Target, the glycerol operon regulatory protein: MTGAARGGARFPPLADGSDHGHHRGMDVPSPGDEPPRSVLARGLSLLDAFGSADTELNLTELAARTGLPKPTAHRLLSELVRWGGVERTGSGYRLSMRLFVLGQRAPRPRGLREAALPYLEDLYEATHENIHLAVLDGTDTLFLEKVTGRRSMPIVSRVGGRLPAYCTATGKLFLALGPPLRLERVLAAGLVRYTPHTIIMPGLLQRELARTADRGYAVNREESEAGVSAVAAPVLDHRRHVIAAISITGNVCRLDLDRLAPAVRTAALALSRELSREGSGGVKMGIPR

Starting minibinder, 82 residues: MPPPLSEEEAIRLFAEFAEEDNPEELEDEFDDVILRKFEKGEDRYVFIAEVYKNGKLVETVEAIVAFKKDGSFKYAIIRLLN

Folding the sequences together gives this model.
Amino acid sequence: MTGAARGGARFPPLADGSDHGHHRGMDVPSPGDEPPRSVLARGLSLLDAFGSADTELNLTELAARTGLPKPTAHRLLSELVRWGGVERTGSGYRLSMRLFVLGQRAPRPRGLREAALPYLEDLYEATHENIHLAVLDGTDTLFLEKVTGRRSMPIVSRVGGRLPAYCTATGKLFLALGPPLRLERVLAAGLVRYTPHTIIMPGLLQRELARTADRGYAVNREESEAGVSAVAAPVLDHRRHVIAAISITGNVCRLDLDRLAPAVRTAALALSRELSREGSGGVKMGIPR
Amino acid sequence: MPPPLSEEEAIRLFAEFAEEDNPEELEDEFDDVILRKFEKGEDRYVFIAEVYKNGKLVETVEAIVAFKKDGSFKYAIIRLLN
Repeated sequence: MTGAARGGARFPPLADGSDHGHHRGMDVPSPGDEPPRSVLARGLSLLDAFGSADTELNLTELAARTGLPKPTAHRLLSELVRWGGVERTGSGYRLSMRLFVLGQRAPRPRGLREAALPYLEDLYEATHENIHLAVLDGTDTLFLEKVTGRRSMPIVSRVGGRLPAYCTATGKLFLALGPPLRLERVLAAGLVRYTPHTIIMPGLLQRELARTADRGYAVNREESEAGVSAVAAPVLDHRRHVIAAISITGNVCRLDLDRLAPAVRTAALALSRELSREGSGGVKMGIPR
Repeated sequence: MPPPLSEEEAIRLFAEFAEEDNPEELEDEFDDVILRKFEKGEDRYVFIAEVYKNGKLVETVEAIVAFKKDGSFKYAIIRLLN
């Protein structure tokens, strides 16, 4: 038996969260090593180089952030400018409003965010914590809305931000209540340890997801960010498929997840009922058929 | 460059990396974790481990612990192979 051993060897300190807004962007490659990037992938990486605080980046910054040679970055940026997704400024480049327009065409209808917002606001008023609406995109939870105030703990998640499903309360709902293939893909891609609390053994994650399914809500205890806990509940369609999740996120030392679970479950249930009535009523992004 | 580690030190590193703050939960879920392969790469250690429950193999995992050029920790990841 080659069971676990303790002592002697130093375990390196884990990342503490000083770079909270770039959780997925940490230099962690996928299992099986990184293949050479296609021309398209290199071009798209230039779009990804813009952070939420970046209104403008020059060629040198863009090349450095993407690992591209400057001549390559310049040529690809010229193509992106010609396409209209990037604008040339006097001193650099910025993302174009064309990207906002393109994003509005995404199949996540505007109605979900609009329908959810009153429930998110009510939940914020009841808790004064960070409130999120999330959907699953690939193997990540994607945050569509965030309601916060002055009393809310600063956290890394933001609208348009992505975090791995396996280490977020919202994401664990999508995994626990979703089809088995979804979890299989996550486990095959690999579980990265972001904190000492991240669940990275596949069997332990499966056990946590089974518990999540049984109790009807998910928790996250510092699994994606040190000091941060969350509780989340599923938003279901009329077929009882999980289409979104609502979460309460805050300070691990203060947030009583079991006490808050009924509140987030109530909000998620109410939104689920509203969306089921609208779906049954035939309004799906336009006029009735 | 990864720090020079003996095989026993590498096994302890894997155990510390894989272990959460609640080792009782790990023991409750699995009977044994058996390290089948340990390889040292240029910037990383690669482990293959078999996990048993009730005397039955339930999962085989690959774990990678990677280091920066200065020998400091870079990332760690476990993925399911089967």

The site centred on a target loop running from G190 to M201 and the helices on either side. Strand 4 of the binder made backbone hydrogen bonds to target L187, L191 and R193, helix 1 lay against the loop, and helix 2 met target L204 and R207. All structures and outcomes here were computed, and none was tested experimentally.

Each design was built from, and compared with, the best one so far, called the reference. Residues belong to the binder unless marked as the target's.

The first design was E20L+D21N+I77K. In helix 1, E20 grazed target L204 and D21 hydrogen-bonded to target H197; in strand 4, I77 lay against target P31, G190, L191 and V192. Predicted affinity was much higher, and this became the reference. The binder shifted: N21 bonded to the backbone of target H197 and T198, K77 rested on target G190 and V192, and L20 had no steady partner. The amide's ability to donate hydrogen bonds may have helped, but no substitution was tested alone.

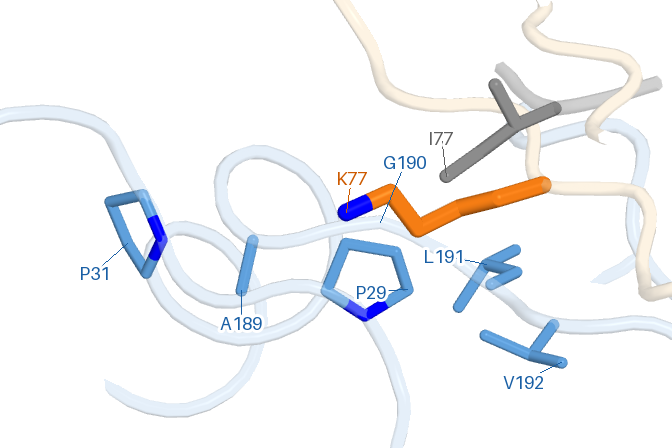
I77K, with the old side chain in gray, the new in orange, and target residues including G190, L191 and V192 in blue. Each close-up shows one of several predicted models, with close polar atoms joined by dashes; some don't hold up in repeat predictions, and the text doesn't count them.

F17D+L26I+V33Y changed residues in helix 1, helix 2 and strand 1 that touched target R193, L204 and F11, respectively. The modelled interaction got weaker. D17 formed a salt bridge with target R193 and Y33 a backbone bond with target A5, but position 26 and E29 both left target L204. The new polar contacts perhaps failed to repay the lost hydrophobic packing.

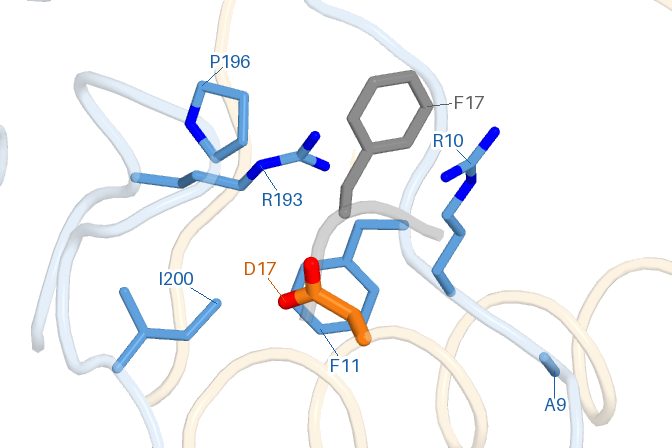
F17D near target F11, R193 and I200, with the old binder overlaid on the new pose.

In F14Y+F17Q+E59Y, the replaced phenylalanines had touched target F11 and R193, while E59 in strand 3 had bonded to the backbone of target G203. Predicted affinity hardly moved. Y14 reached target M201, Q17 hydrogen-bonded to target R193, and Y59 kept the bond to target G203. Losses of packing at L26 and F30 may have offset the gains.

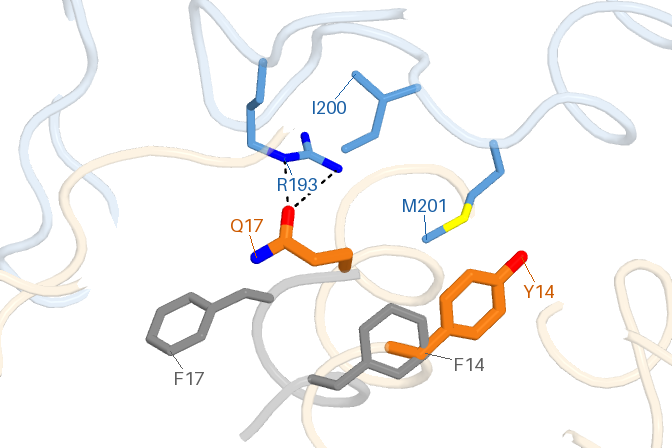
F17Q and F14Y with target R193, I200 and M201.

F17A+I78T shrank F17, which lay on target R193, and made a polar residue of strand 4's I78, which lay on target I200 and P202. This was a poorer predicted binder. A17 made only glancing contacts, and T78 gained a bond to the backbone of target I200 but left target P202. N21 also lost its bonds to the target backbone. Reduced nonpolar contact was a plausible cause, at either substituted position.

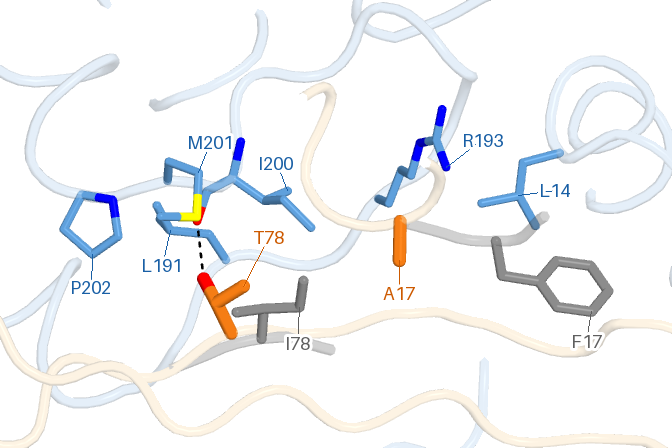
I78T and F17A among target L191, R193, I200 and P202.

F17I+K68N+L80P again replaced the ring on target R193, along with a loop lysine lacking steady contacts. L80, in strand 4, touched target L187 and P202 and shared a backbone hydrogen bond with the former. The combination was predicted to weaken binding. I17 moved to target I200, N21 lost its bonds to the target backbone, and P80 kept its packing without the hydrogen bond. Proline has no backbone NH to donate, making it a likely contributor.

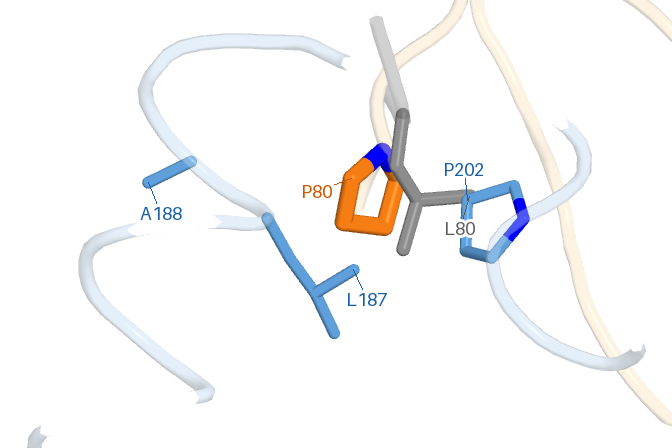
L80P beside target L187, A188 and P202.

A15Y+L80I altered that same leucine and a helix 1 alanine touching target F11. Predicted affinity was lower. Y15 met target A5 instead, while I80 retained both the packing and the backbone bond. A missing bond at position 80 could not explain this result; the bulky tyrosine or isoleucine's different shape might have.

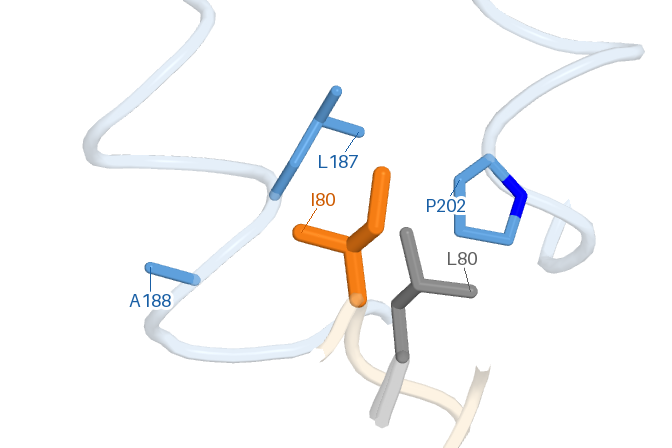
L80I beside target L187, A188 and P202.

A15I+D32E replaced the alanine on target F11 and a strand 1 aspartate paired with target R10. The modelled interaction stayed about as strong. Neither new residue held a steady contact, suggesting that the old ones were dispensable.

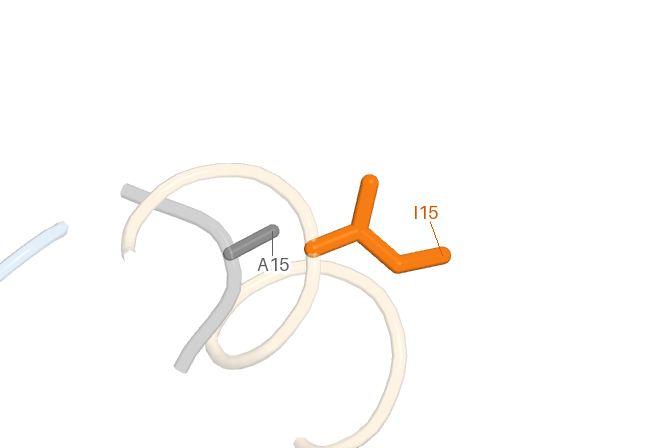
A15I, with no target residue near enough to draw.

F17I+A76T changed two neighbours of target R193: F17 leaned on it, and A76 in strand 4 paired with its backbone. The design was a better predicted binder and became the reference. T76 kept the pairing, and I17 now bonded through its backbone to target R193. Threonine's β-branching may have favored the strand, although the credit could not be divided. F17I now looked less likely to have caused the earlier loss alongside L80P.

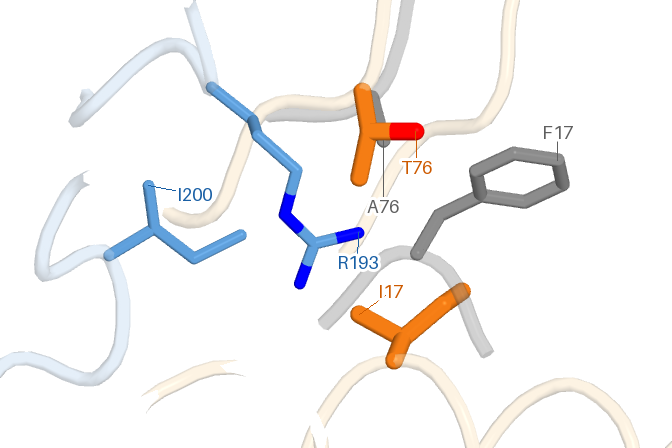
A76T and F17I with target R193 and I200.

E39Q+D43E involved strand 1 and loop residues without steady target partners. Predicted binding was essentially unchanged. The replacements found no partners either, as would be expected outside the interface.

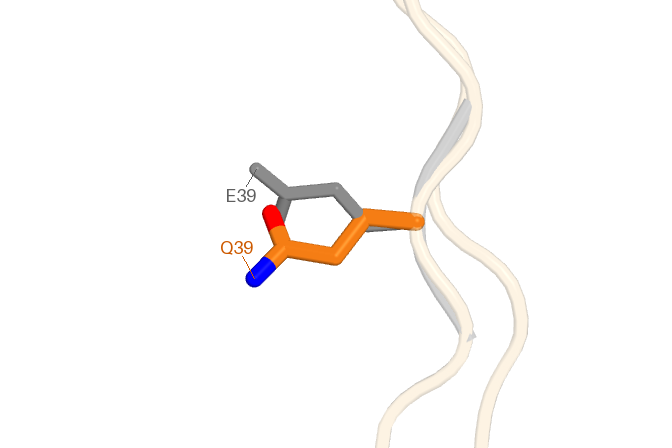
E39Q, with no target residue within drawing range.

D32Y+I78V replaced an aspartate now paired with target R6 and the isoleucine on target I200, M201 and P202. Predicted affinity remained similar. Y32 rested on target R10, and V78 preserved the isoleucine's contacts, including the backbone bond to target L191. A smaller side chain seemed acceptable there when it remained nonpolar.

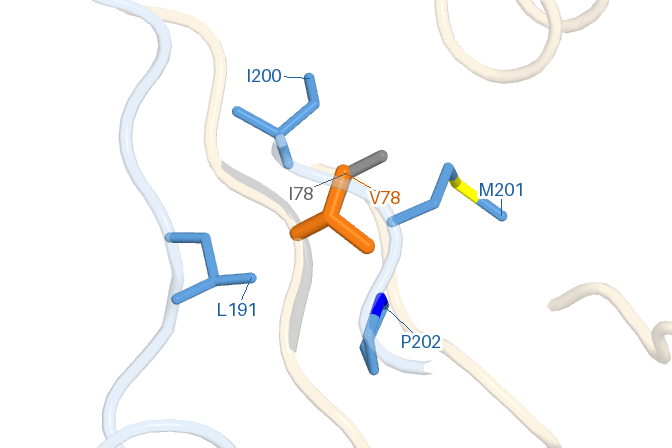
I78V against target L191, I200, M201 and P202.

V61Y+R79Q changed a strand 3 valine touching target P202 and a strand 4 arginine touching target A188. The modelled interaction got far weaker. The binder could not be placed reliably, so no new contacts could be read. Crowding of target P202 by tyrosine was one possibility, and loss of the arginine another.

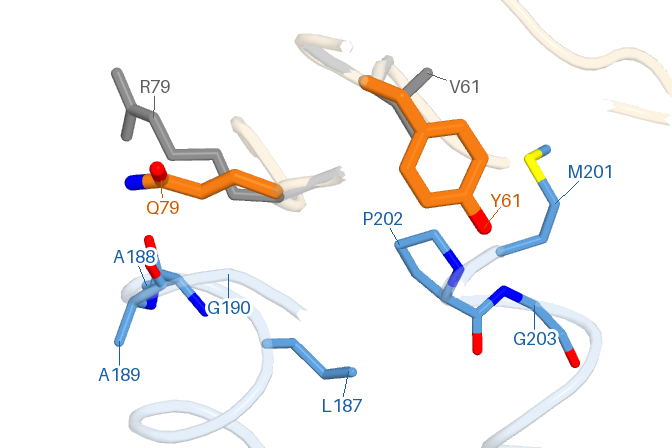
R79Q and V61Y overlaid on the earlier pose, near target A188 and P202.

E19K+E27D altered residues in helices 1 and 2, neither in steady contact with the target. This was neither a better nor a poorer predicted binder. K19 only brushed target F11 and D27 stayed free, so even a charge reversal appeared tolerable at this margin.

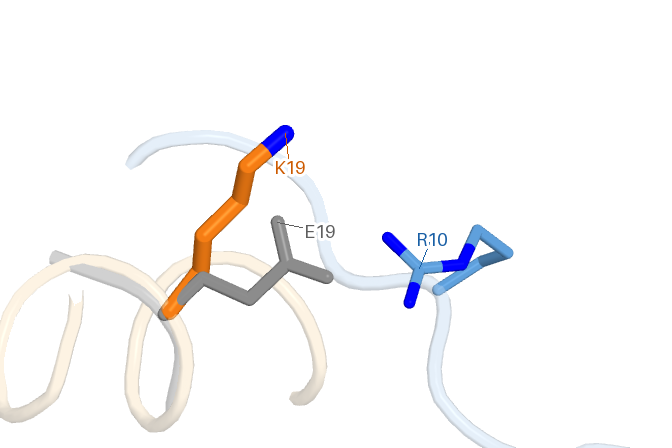
E19K near target R10.

In A18S+V51A, both original residues, in helix 1 and strand 2, had just grazed target M201. The pair was predicted to strengthen binding and was carried into the reference. Neither new residue contacted the target steadily, but the binder shifted, bringing E16 onto target R10 and F11, and I17 onto target F11. The benefit was probably indirect, perhaps through the seating of helix 1.

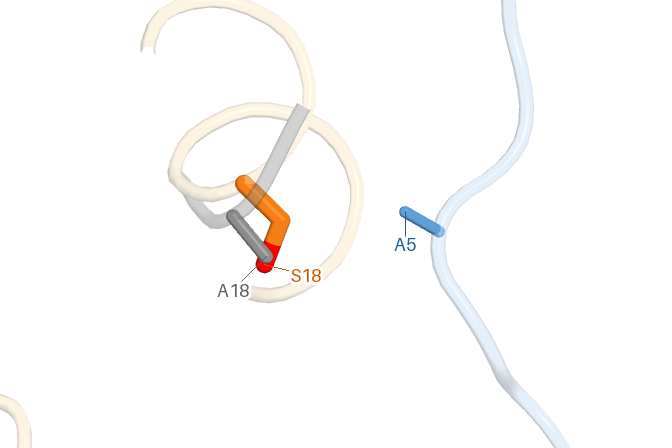
A18S near target A5.

V58Q+L80P combined a strand 3 position lacking steady contacts with the leucine on target L187 and P202. Predicted affinity was far lower. Q58 stayed free, P80 again lost the backbone bond, and the recently gained contacts of E16 with target R10 and I17 with target F11 disappeared. Disturbing the end of strand 4 may have unsettled the wider interface.

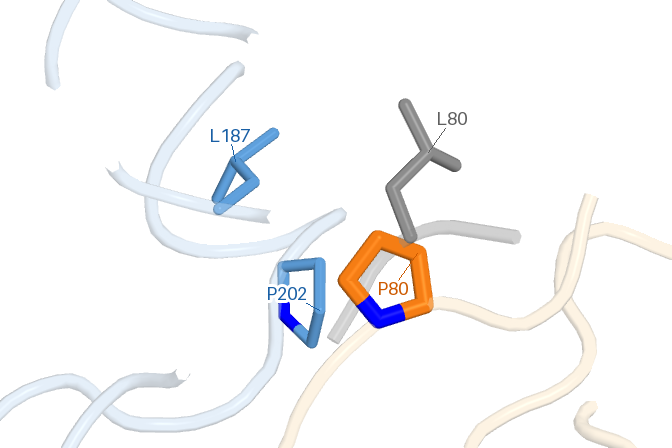
L80P with target L187 and P202.

L26D+K37E+L80P changed that leucine, a strand 1 lysine with no steady partner, and L26, which lay on target M201 and L204. The result was a much poorer predicted binder. D26 and E37 made no steady contacts, P80 lacked the backbone bond, and E25 lost salt bridges to target R207 and R211, although D28 gained one to the latter. Placing a charge at a hydrophobic patch probably compounded the proline's cost.

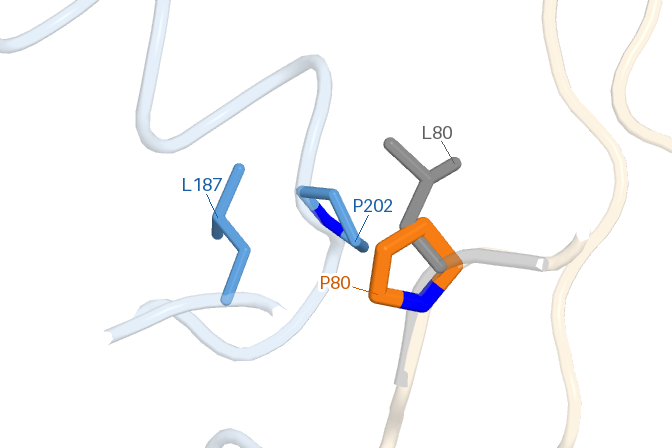
L80P next to target L187 and P202.

E29P+N54K+L80P replaced L80 along with a loop asparagine without steady contacts and E29, which touched target L204 and formed a salt bridge with target R207. The modelled interaction became much weaker. K54 stayed free, and both prolines kept their packing, but the salt bridge and the bond to target L187 were gone. Proline may also have distorted helix 2. Every design containing L80P fared worse, though it was never tested alone.

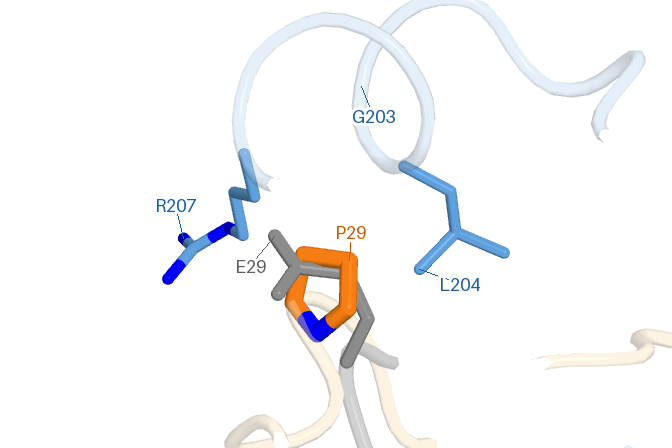
E29P with target G203, L204 and R207.

The best design overall, a far better predicted binder than the start, carried F17I+A18S+E20L+D21N+V51A+A76T+I77K: MPPPLSEEEAIRLFAEISELNNPEELEDEFDDVILRKFEKGEDRYVFIAEAYKNGKLVETVEAIVAFKKDGSFKYTKIRLLN

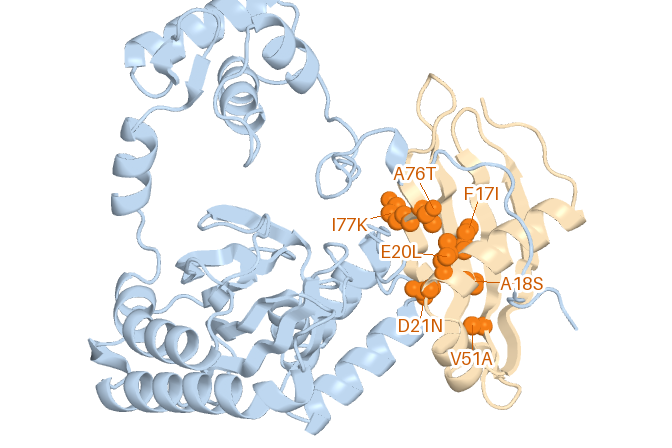
The final complex, with the target in pale blue, the binder in pale orange, and side chains differing from the start as orange spheres.

The predictions favored an intact strand 4, with positions 76, 78 and 80 bonded to the backbone of target R193, L191 and L187. Threonine suited 76, lysine 77, isoleucine or valine 78, and leucine 80, with V61 joining the nonpolar cover of target P202. In helix 1, they favored hydrophobic I17 and L20 against target F11 and an amide at 21 that could bond to the target loop's backbone, alongside small residues at 18 and 51. In helix 2, they favored leucine at 26 against target M201 and L204, and acids at 25, 28 and 29 facing target R207 and R211.

The changes to avoid, all inferred from combined substitutions, were proline at 80 above all, then proline at 29, a charge at 26, a polar residue at 78, and a bulky ring at 61 together with loss of R79.